# Tuning a minibinder against NusG

A glutamate sits beside a cluster of isoleucines on the strands of our target, the transcription termination/antitermination protein NusG from Clostridia. Facing it is a 65-residue minibinder.

Target sequence: MRKKWYVLFTKTGEEKKLKEAIEHIFPPDEVKPLIPRRRLMEKRQGKKIEVVRTLFPGYVFINTVMTEETYRSIKLMPVSAKLLMTDLEPAEVPPEEMKPILRLTSVSDVIGFSTGIRVGTKVKIIEGPLKDFEGIIIDVDSRKGRAKVMLDILNETKKVDLGLTVIKDIEKSKSI

Starting binder: DALEEKIRELQDLKREADSDEDRSVLDQLIELYKSARDLGGRVEVEPDGSLVFRSKDGREQTLKR

Predicted starting complex, target first:
């Protein structure tokens, strides 16, 4: 039996608690949770700070073989969570939808900044997680340091921001 | 050869650039990757999205916004 990806939905901000509950209840080779996160730059009290935010608020991905036993065990967990369903069956995240998520999180569950440069009216990704994913970028806000990307999860289009620094001014640093 | 291909890609982008400012930034990127090729180093993305070249002999160069 091949493992597949599913989604447990919970209240925004409760994703870590749900992940920890799953890790407490199940061995990692039976049910493995994933919370994709992203590093962003935010402005607080006039200062720019780096923060880490959940990529899909309320979503905890799980990798498992969805047997009747596993399904029942998930439903009986003492946590507030809803396994997403299609036609009364657990909804598998299609591999083509999950692949970009797994690629973006391949090094870490926190998706770091990418680096780009403006050429004319377009931005080219030079390095970082968005390299080779330029086709999913639908907007760039250079001032906020964000690239808006479009991802599909269970046939719902999600528009999310990822960190992007567009190089415009060069600051040299010294060699050792 | 990955570094050579990156340099060629950046040189192609420079030929498409419409402003001296864009060309200047591309020139600095090209020199960064040439340094990595010539000095046996690597280009990394810092947490804030800046690019850093780090060589094995301890040299470091940062490109920022």
């Amino acid at each position: 039996m091949r493992k597949k990806w599913y989604v447990l939905f919970t209240k925004t901000g409760e994703e870590k608690k749900l992940k920890e509950a799953i890790e407490h209840i199940f061995p990692p080779d039976e049910v493995k949770p994933l919370i994709p996160r992203r590093r962003l730059m935010e402005k607080r009290q006039g200062k720019k700070i780096e923060v880490v935010r959940t990529l899909f608020p309320g979503y905890v991905f799980i990798n498992t073989v969805m047997t009747e036993e596993t399904y029942r065990s998930i439903k009986l967990m003492p946590v507030s969570a809803k396994l997403l369903m299609t036609d009364l069956e657990p909804a598998e995240v299609p591999p083509e939808e999950m692949k970009p998520i797994l690629r973006l999180t391949s090094v870490s569950d926190v998706i770091g900044f990418s680096t780009g440069i403006r050429v004319g009216t377009k931005v080219k990704i030079i390095e970082g997680p968005l390299k080779d994913f330029e086709g999913i970028i639908i907007d760039v806000d250079s001032r906020k340091g964000r690239a808006k990307v479009m991802l599909d999860i269970l046939n719902e289009t999600k528009k999310v921001d990822l960190g992007l620094t567009v190089i415009k001014d060069i600051e040299k640093s010294k060699s050792i | 050869d990955a570094l050579e291909e990156k340099i060629r890609e950046l040189q192609d982008l420079k030929r498409e650039a419409d402003s001296d400012e864009d060309r200047s930034v591309l020139d600095q990127l090209i020199e960064l990757y040439k340094s990595a090729r010539d000095l046996g180093g690597r280009v990394e993305v810092e947490p804030d999205g800046s690019l850093v070249f780090r060589s094995k002999d301890g040299r470091e160069q940062t490109l920022k916004r």

All structures and effects on binding here come from computation, and none has been measured. In each round, a script makes substitutions in the parent, meaning the best design so far. Residues belong to the binder unless marked as the target's.

## Round 1: Lys6→Asp + Arg65→Glu

Q: Lys6, in helix 1, hydrogen-bonds to the backbone of target Ile126, and the terminal Arg65 to that of target Ser142. Both lie near target lysines. What does reversing their charges do?

A: The pair is predicted to be damaging, so the parent stays. The variant cannot be placed reliably. Those bonds may matter more than relief from charge repulsion.

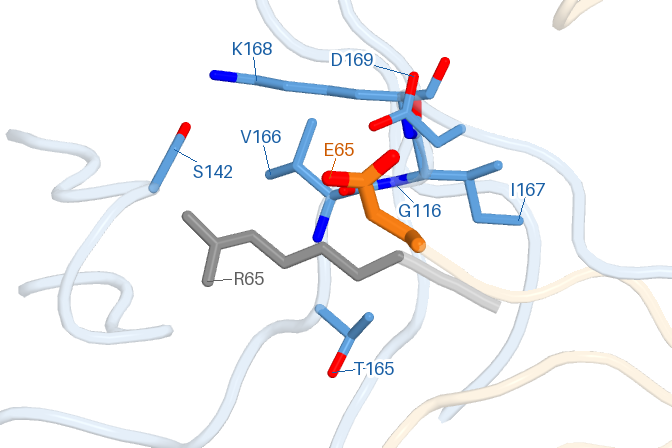
Arg65→Glu laid onto the parent's pose, with the old side chain gray, the new one orange and target residues, including Ser142 and Thr165, blue. The close-ups each come from a single predicted structure, whose polar contacts are dashed; the discussion ignores those that don't recur across predictions.

## Round 2: Leu10→Ser + Asp18→Glu

Q: Leu10 in helix 1 grazes target Ile126, and loop residue Asp18 grazes target Gly120. What if both change?

A: They are predicted to be tolerated, with no real difference, and the parent stays. Neither new residue keeps a lasting contact, suggesting the old ones contributed little.

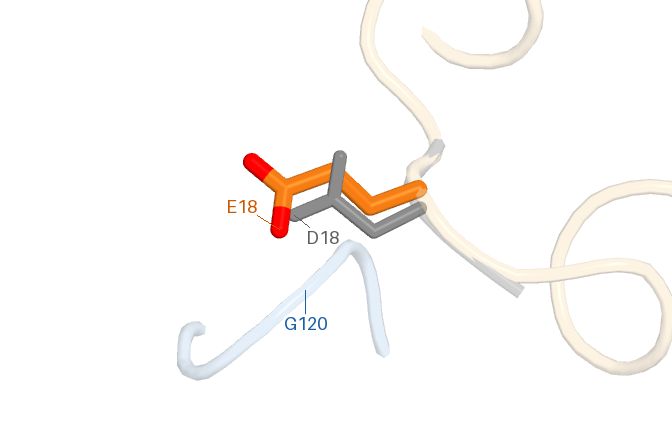
Asp18→Glu beside target Gly120.

## Round 3: Leu29→Ile + Leu63→Phe

Q: Leu29 in helix 2 rests against target Ile117, and Leu63 in strand 3 against target Ile170. How do other hydrophobic shapes fare?

A: The combination is predicted to be damaging and is dropped. The binder shifts, Ile29 meets target Ile170, and Phe63 only skims the surface. Shape seems to matter, though either substitution could be responsible.

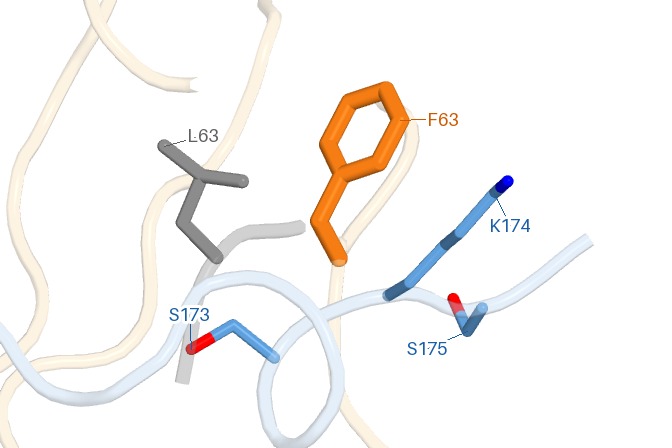
Leu63→Phe near target Ser173, Lys174 and Ser175, with the parent laid onto the new pose.

## Round 4: Gln28→Val + Val43→Tyr

Q: Gln28 in helix 2 leans on target Ile170, while Val43 in strand 1 just reaches target Glu127. What do valine and tyrosine bring?

A: Predicted to be tolerated but neutral, they are not kept. Val28 still meets target Ile170, and Tyr43 hydrogen-bonds to target Glu127. Tyr33 loses packing there, perhaps cancelling the gain.

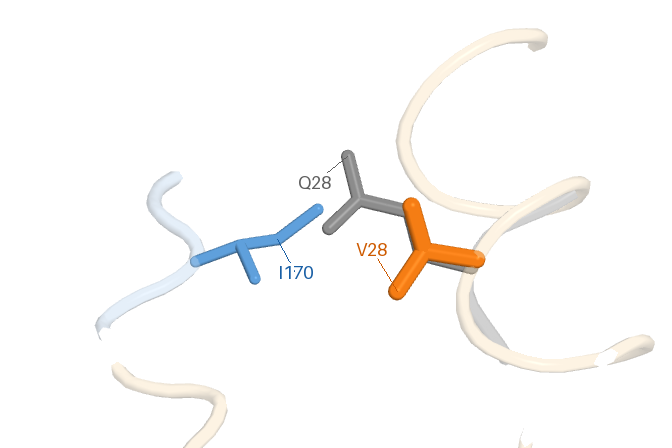
Gln28→Val beside target Ile170.

## Round 5: Leu29→Ala

Q: What happens when Leu29, lying against target Ile117, is trimmed to a methyl group?

A: This is predicted to be advantageous, and Ala29 joins the parent. It hardly reaches target Ile117, while Lys6 gains a salt bridge to target Glu127. That bridge also appears in rounds 2 to 4 without benefit, so a likelier explanation is that less bulk lets helix 2 settle comfortably.

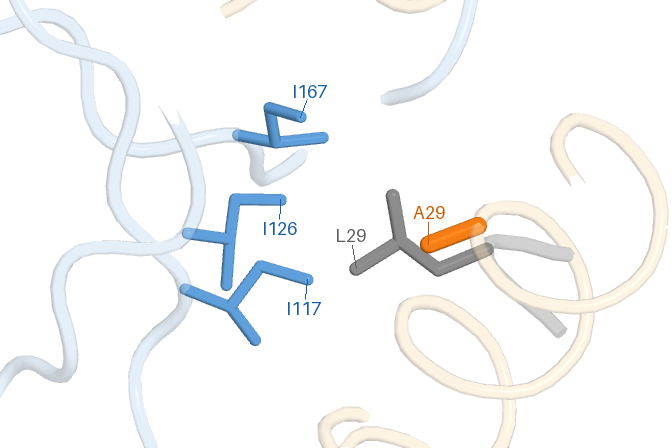
Leu29→Ala among target Ile117, Ile126 and Ile167.

## Round 6: Lys6→Ala + Arg65→Gln

Q: Lys6 now engages target Ile126 and Glu127, and Arg65 bonds to the backbone of target Ser142 and Arg143. What if both become uncharged?

A: The predicted effect is severely damaging, and the parent stands. No dependable binding arrangement emerges, possibly because one or both long, positive side chains help position the binder.

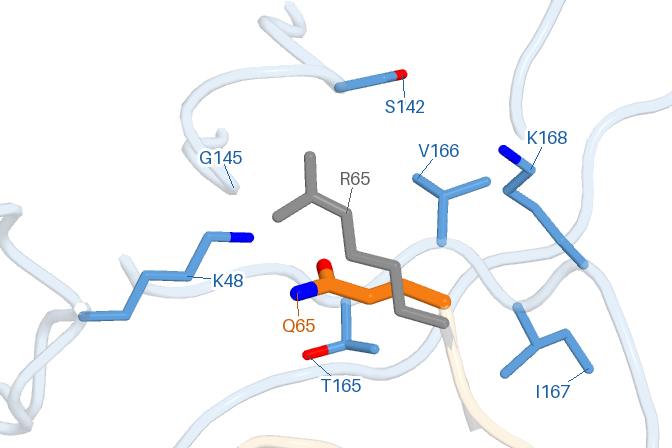
Arg65→Gln near target Lys48, Ser142 and Thr165.

## Round 7: Glu9→Leu

Q: Glu9 in helix 1 forms a salt bridge with target Lys131. How does a hydrocarbon side chain compare?

A: Leucine is predicted to be damaging and is discarded. It gives up the bridge and merely brushes target Lys124. As a lone substitution, it suggests that this charge pair is useful.

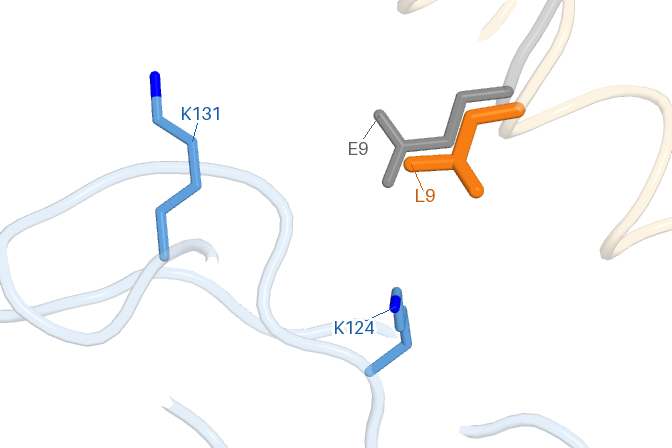
Glu9→Leu with target Lys124 and Lys131.

## Round 8: Asp18→Asn + Lys64→His

Q: Asp18 lightly contacts target Gly120, and Lys64 in strand 3 pairs with target Glu171. What follows from replacing them?

A: The variant is set aside, as the changes are predicted to be damaging. Asn18 keeps the faint contact, but histidine, shorter than lysine and mostly neutral, loses the salt bridge. That is the likelier cost.

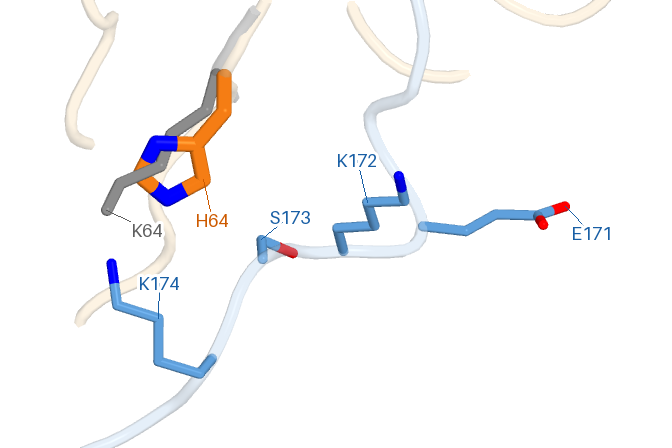
Lys64→His near target Glu171 through Lys174.

## Round 9: Gln28→Thr + Arg65→His

Q: Gln28 meets target Ile170, and Arg65 reaches the backbone of target Ser142 and Arg143. What do shorter side chains do?

A: They are predicted to be strongly damaging and are not kept. Thr28 loses steady contact, and His65 sits against target Thr165 without arginine's hydrogen bonds. Lost reach at either position could explain it.

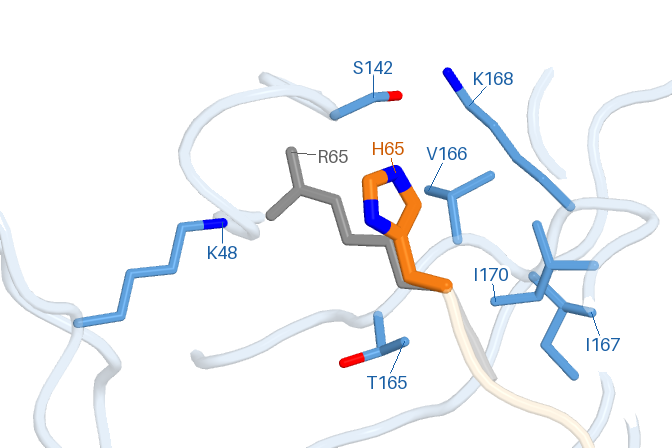
Arg65→His near target Ser142 and Thr165.

## Round 10: Leu13→Phe + Leu26→Ile

Q: Leu13 in helix 1 covers target Val119 and Lys124, and Leu26 in helix 2 touches target Ile117. How do a ring and a repositioned branch fare?

A: Together they are predicted to be advantageous, and both carry forward. Phe13 adds target Ile117 to its contacts, Ile26 stays against it, and Asp22 trades a bond to target Gly120 for packing against target Arg118. The pair probably covers this hydrophobic patch more fully.

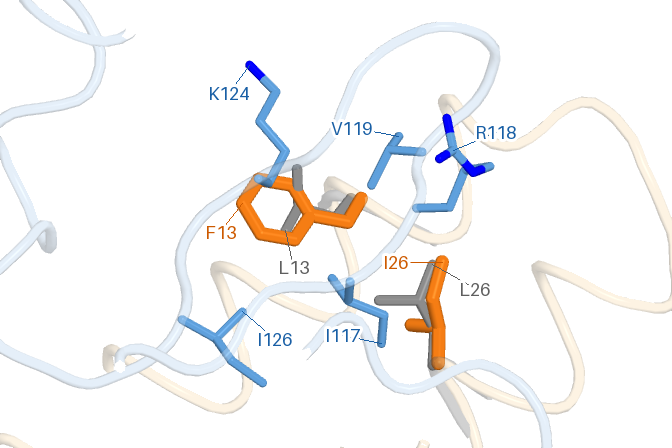
Leu13→Phe + Leu26→Ile with target Ile117, Val119 and Lys124.

## Round 11: Ile26→Val + Arg59→Tyr

Q: Ile26 rests on target Ile117, while Arg59 in strand 3 has no regular target partner. What comes of changing both?

A: A heavily damaging effect is predicted, so the parent remains. Val26 still meets target Ile117, and Tyr59 finds no partner. Glu60 loses a hydrogen bond to target Ser173, but others form, and the contacts do not explain so large a drop.

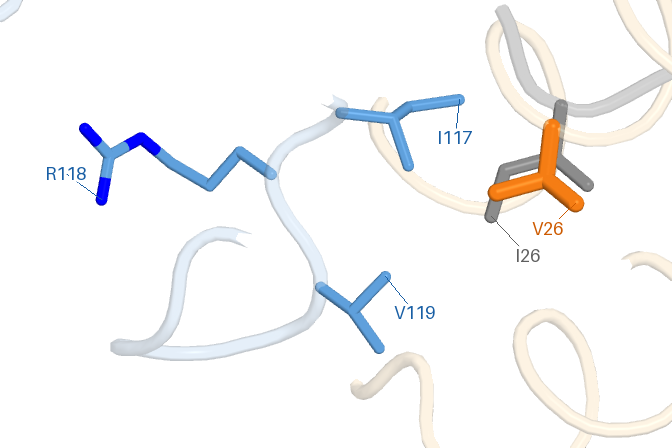
Ile26→Val beside target Ile117, Arg118 and Val119.

## Round 12: Leu10→Phe + Glu16→Asp

Q: In helix 1, Leu10 skims target Ile126, and Glu16 skims target Val119 and Lys124. What if the first grows and the second shrinks?

A: This is predicted to be severely damaging and is dropped. The binder's placement becomes uncertain. Since serine was tolerated at position 10, crowding by the ring is plausible, although Asp16, a poorer helix former, may contribute.

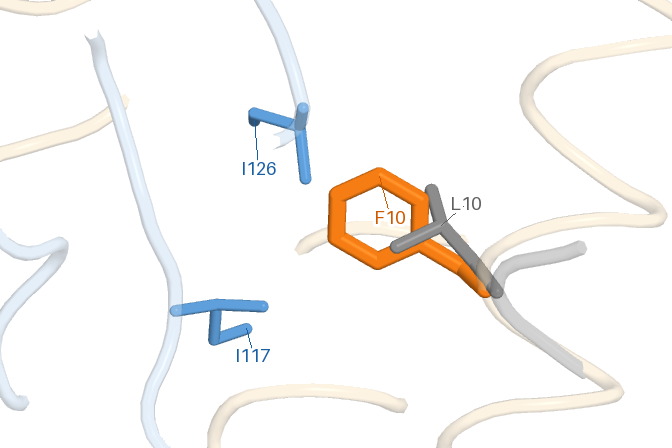
Leu10→Phe near target Ile117 and Ile126.

## Round 13: Asp48→Ser + Gln61→His

Q: Loop residue Asp48 bonds through its backbone to target Thr165, and Gln61 in strand 3 grazes target Ser173. How do serine and histidine compare?

A: Their predicted effect is damaging, and neither is kept. The Ser48 backbone adds a bond to target Glu50, but His61 disengages and Lys64 loses its bridge to target Glu171. Losses along strand 3 may outweigh the gain.

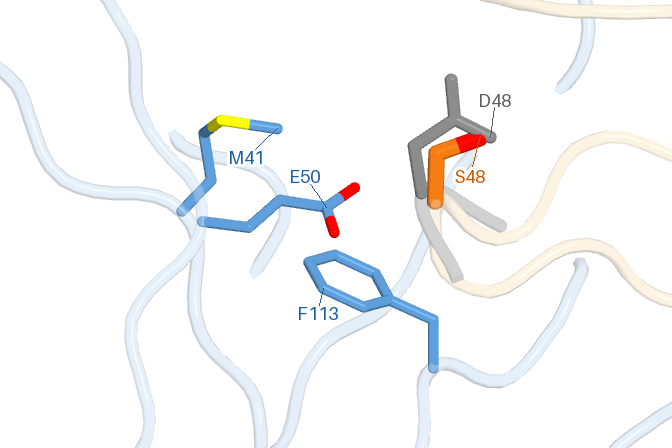
Asp48→Ser with target Met41, Glu50 and Phe113.

## Round 14: Lys6→Arg + Ala17→Asp

Q: Lys6 bonds to target Ile126 and Glu127, while loop residue Ala17 brushes target Val119 and Gly120. What happens with arginine and aspartate?

A: The pair is predicted to be highly damaging, leaving the parent unchanged. Arg6 preserves lysine's bonds but presses against the positive target Lys131. Asp17 has no stable contact, and Asp22 leaves target Arg118. Either repulsion or a disturbed loop might be responsible.

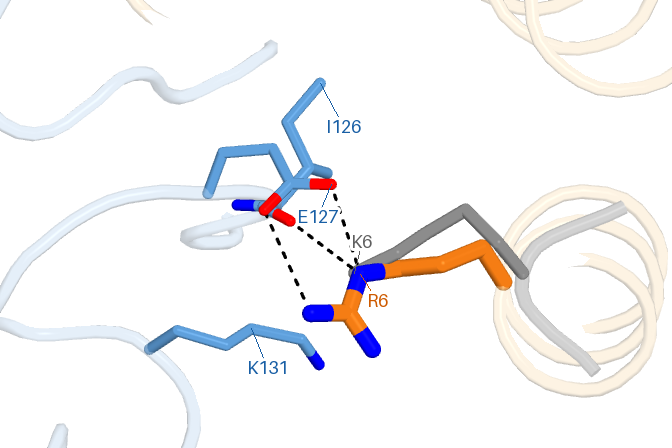
Lys6→Arg with target Ile126, Glu127 and Lys131.

## Round 15: Val45→Met + Gln61→Met

Q: Val45 in strand 1 lies against target Glu127, and Gln61 just reaches target Ser173. What do methionines do here?

A: They are predicted to be advantageous, and both enter the parent. Met45 extends to target Ser114, while Met61 lies along target Lys172, which also gains a salt bridge from Glu31. Flexible, nonpolar chains plausibly suit the carbon portions of these polar residues, though their separate contributions are unknown.

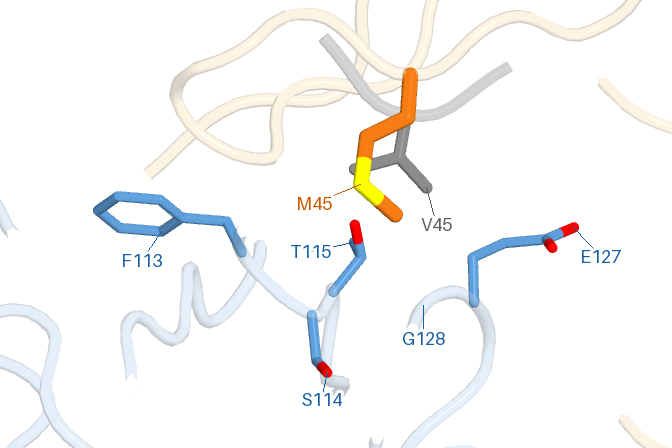
Val45→Met near target Ser114 and Glu127.

## Round 16: Pro47→Ala + Leu63→Gly

Q: Loop residue Pro47 lightly touches target Arg39, Glu50 and Phe113, and Leu63 nestles against target Ile167 and Ile170. What if both get smaller?

A: The change is predicted to be very damaging and is discarded. Ala47 keeps its light contacts, but Gly63 leaves the isoleucines and the binder shifts. Glycine probably removes a hydrophobic anchor and loosens strand 3.

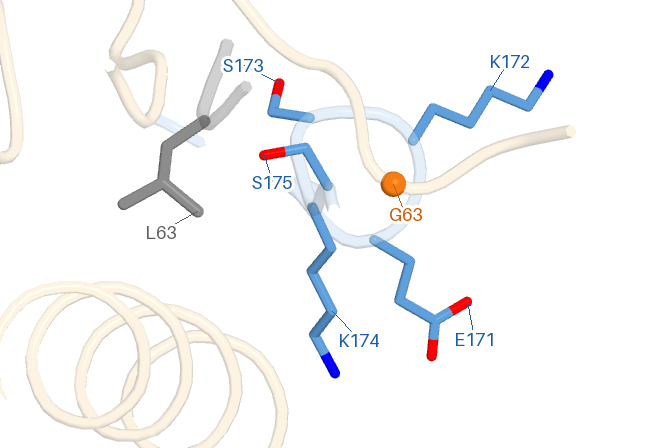
Leu63→Gly near target Glu171 through Ser175, with the parent laid onto the new pose.

## Round 17: Asp22→Leu

Q: Asp22 in helix 2 sits against target Arg118. How does a nonpolar residue of similar shape fare?

A: Leucine is predicted to be strongly damaging, so Asp22 stays. Leu22 contacts target Val119 instead, and Ile26 comes off target Ile117. A small acidic residue may suit the arginine's surroundings while leaving neighbouring packing intact.

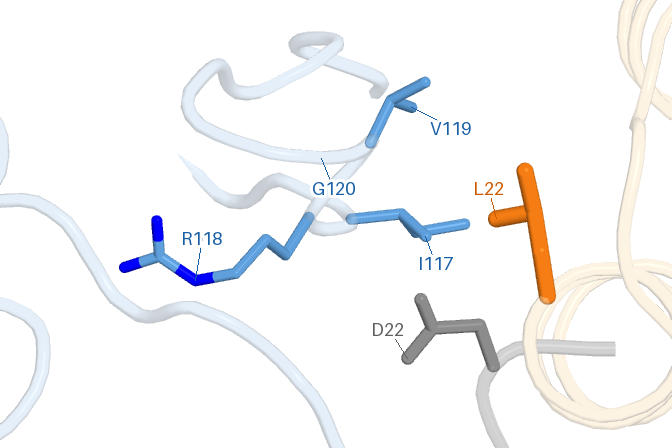
Asp22→Leu beside target Ile117 through Gly120.

## The resulting design

The best design carries Leu13→Phe + Leu26→Ile + Leu29→Ala + Val45→Met + Gln61→Met. Its interface is modelled with confidence, and it is predicted to bind far better than the starting binder.

Final binder: DALEEKIRELQDFKREADSDEDRSVIDQAIELYKSARDLGGRVEMEPDGSLVFRSKDGREMTLKR

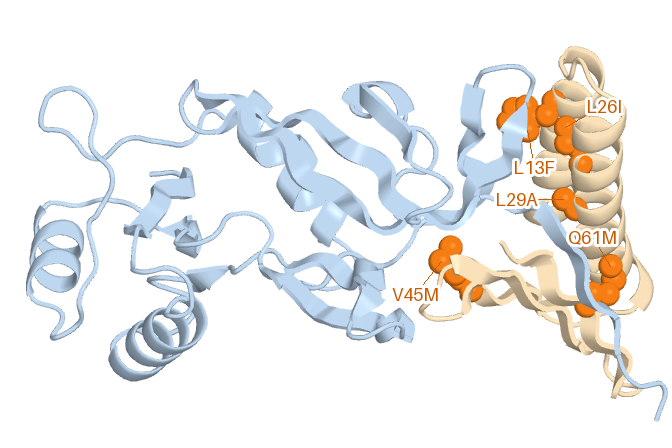
The final complex, with the target pale blue, the binder pale orange and side chains that differ from the start as orange spheres.

## What this target wants

The predictions favor closely fitted hydrophobic packing around target Ile117: Phe13 and Ile26 as a pair, with a small alanine at position 29. They also favor methionines together at positions 45 and 61. Strand 3 pairs backbone to backbone with the target between Lys168 and Ser173, and appears to need a leucine-like shape at position 63 against target Ile167 and Ile170.

Around that packing, the predictions favor Lys6 facing target Glu127, Glu9 facing target Lys131, Asp22 beside target Arg118, Lys64 facing target Glu171, and Arg65 reaching the backbone of target Ser142 and Arg143.

The clearest thing to avoid is leucine in place of Glu9 or Asp22, since each was tested alone. Paired substitutions also argue, less directly, against replacing Lys6, Lys64 or Arg65, putting a ring at position 10, or using glycine or phenylalanine at position 63.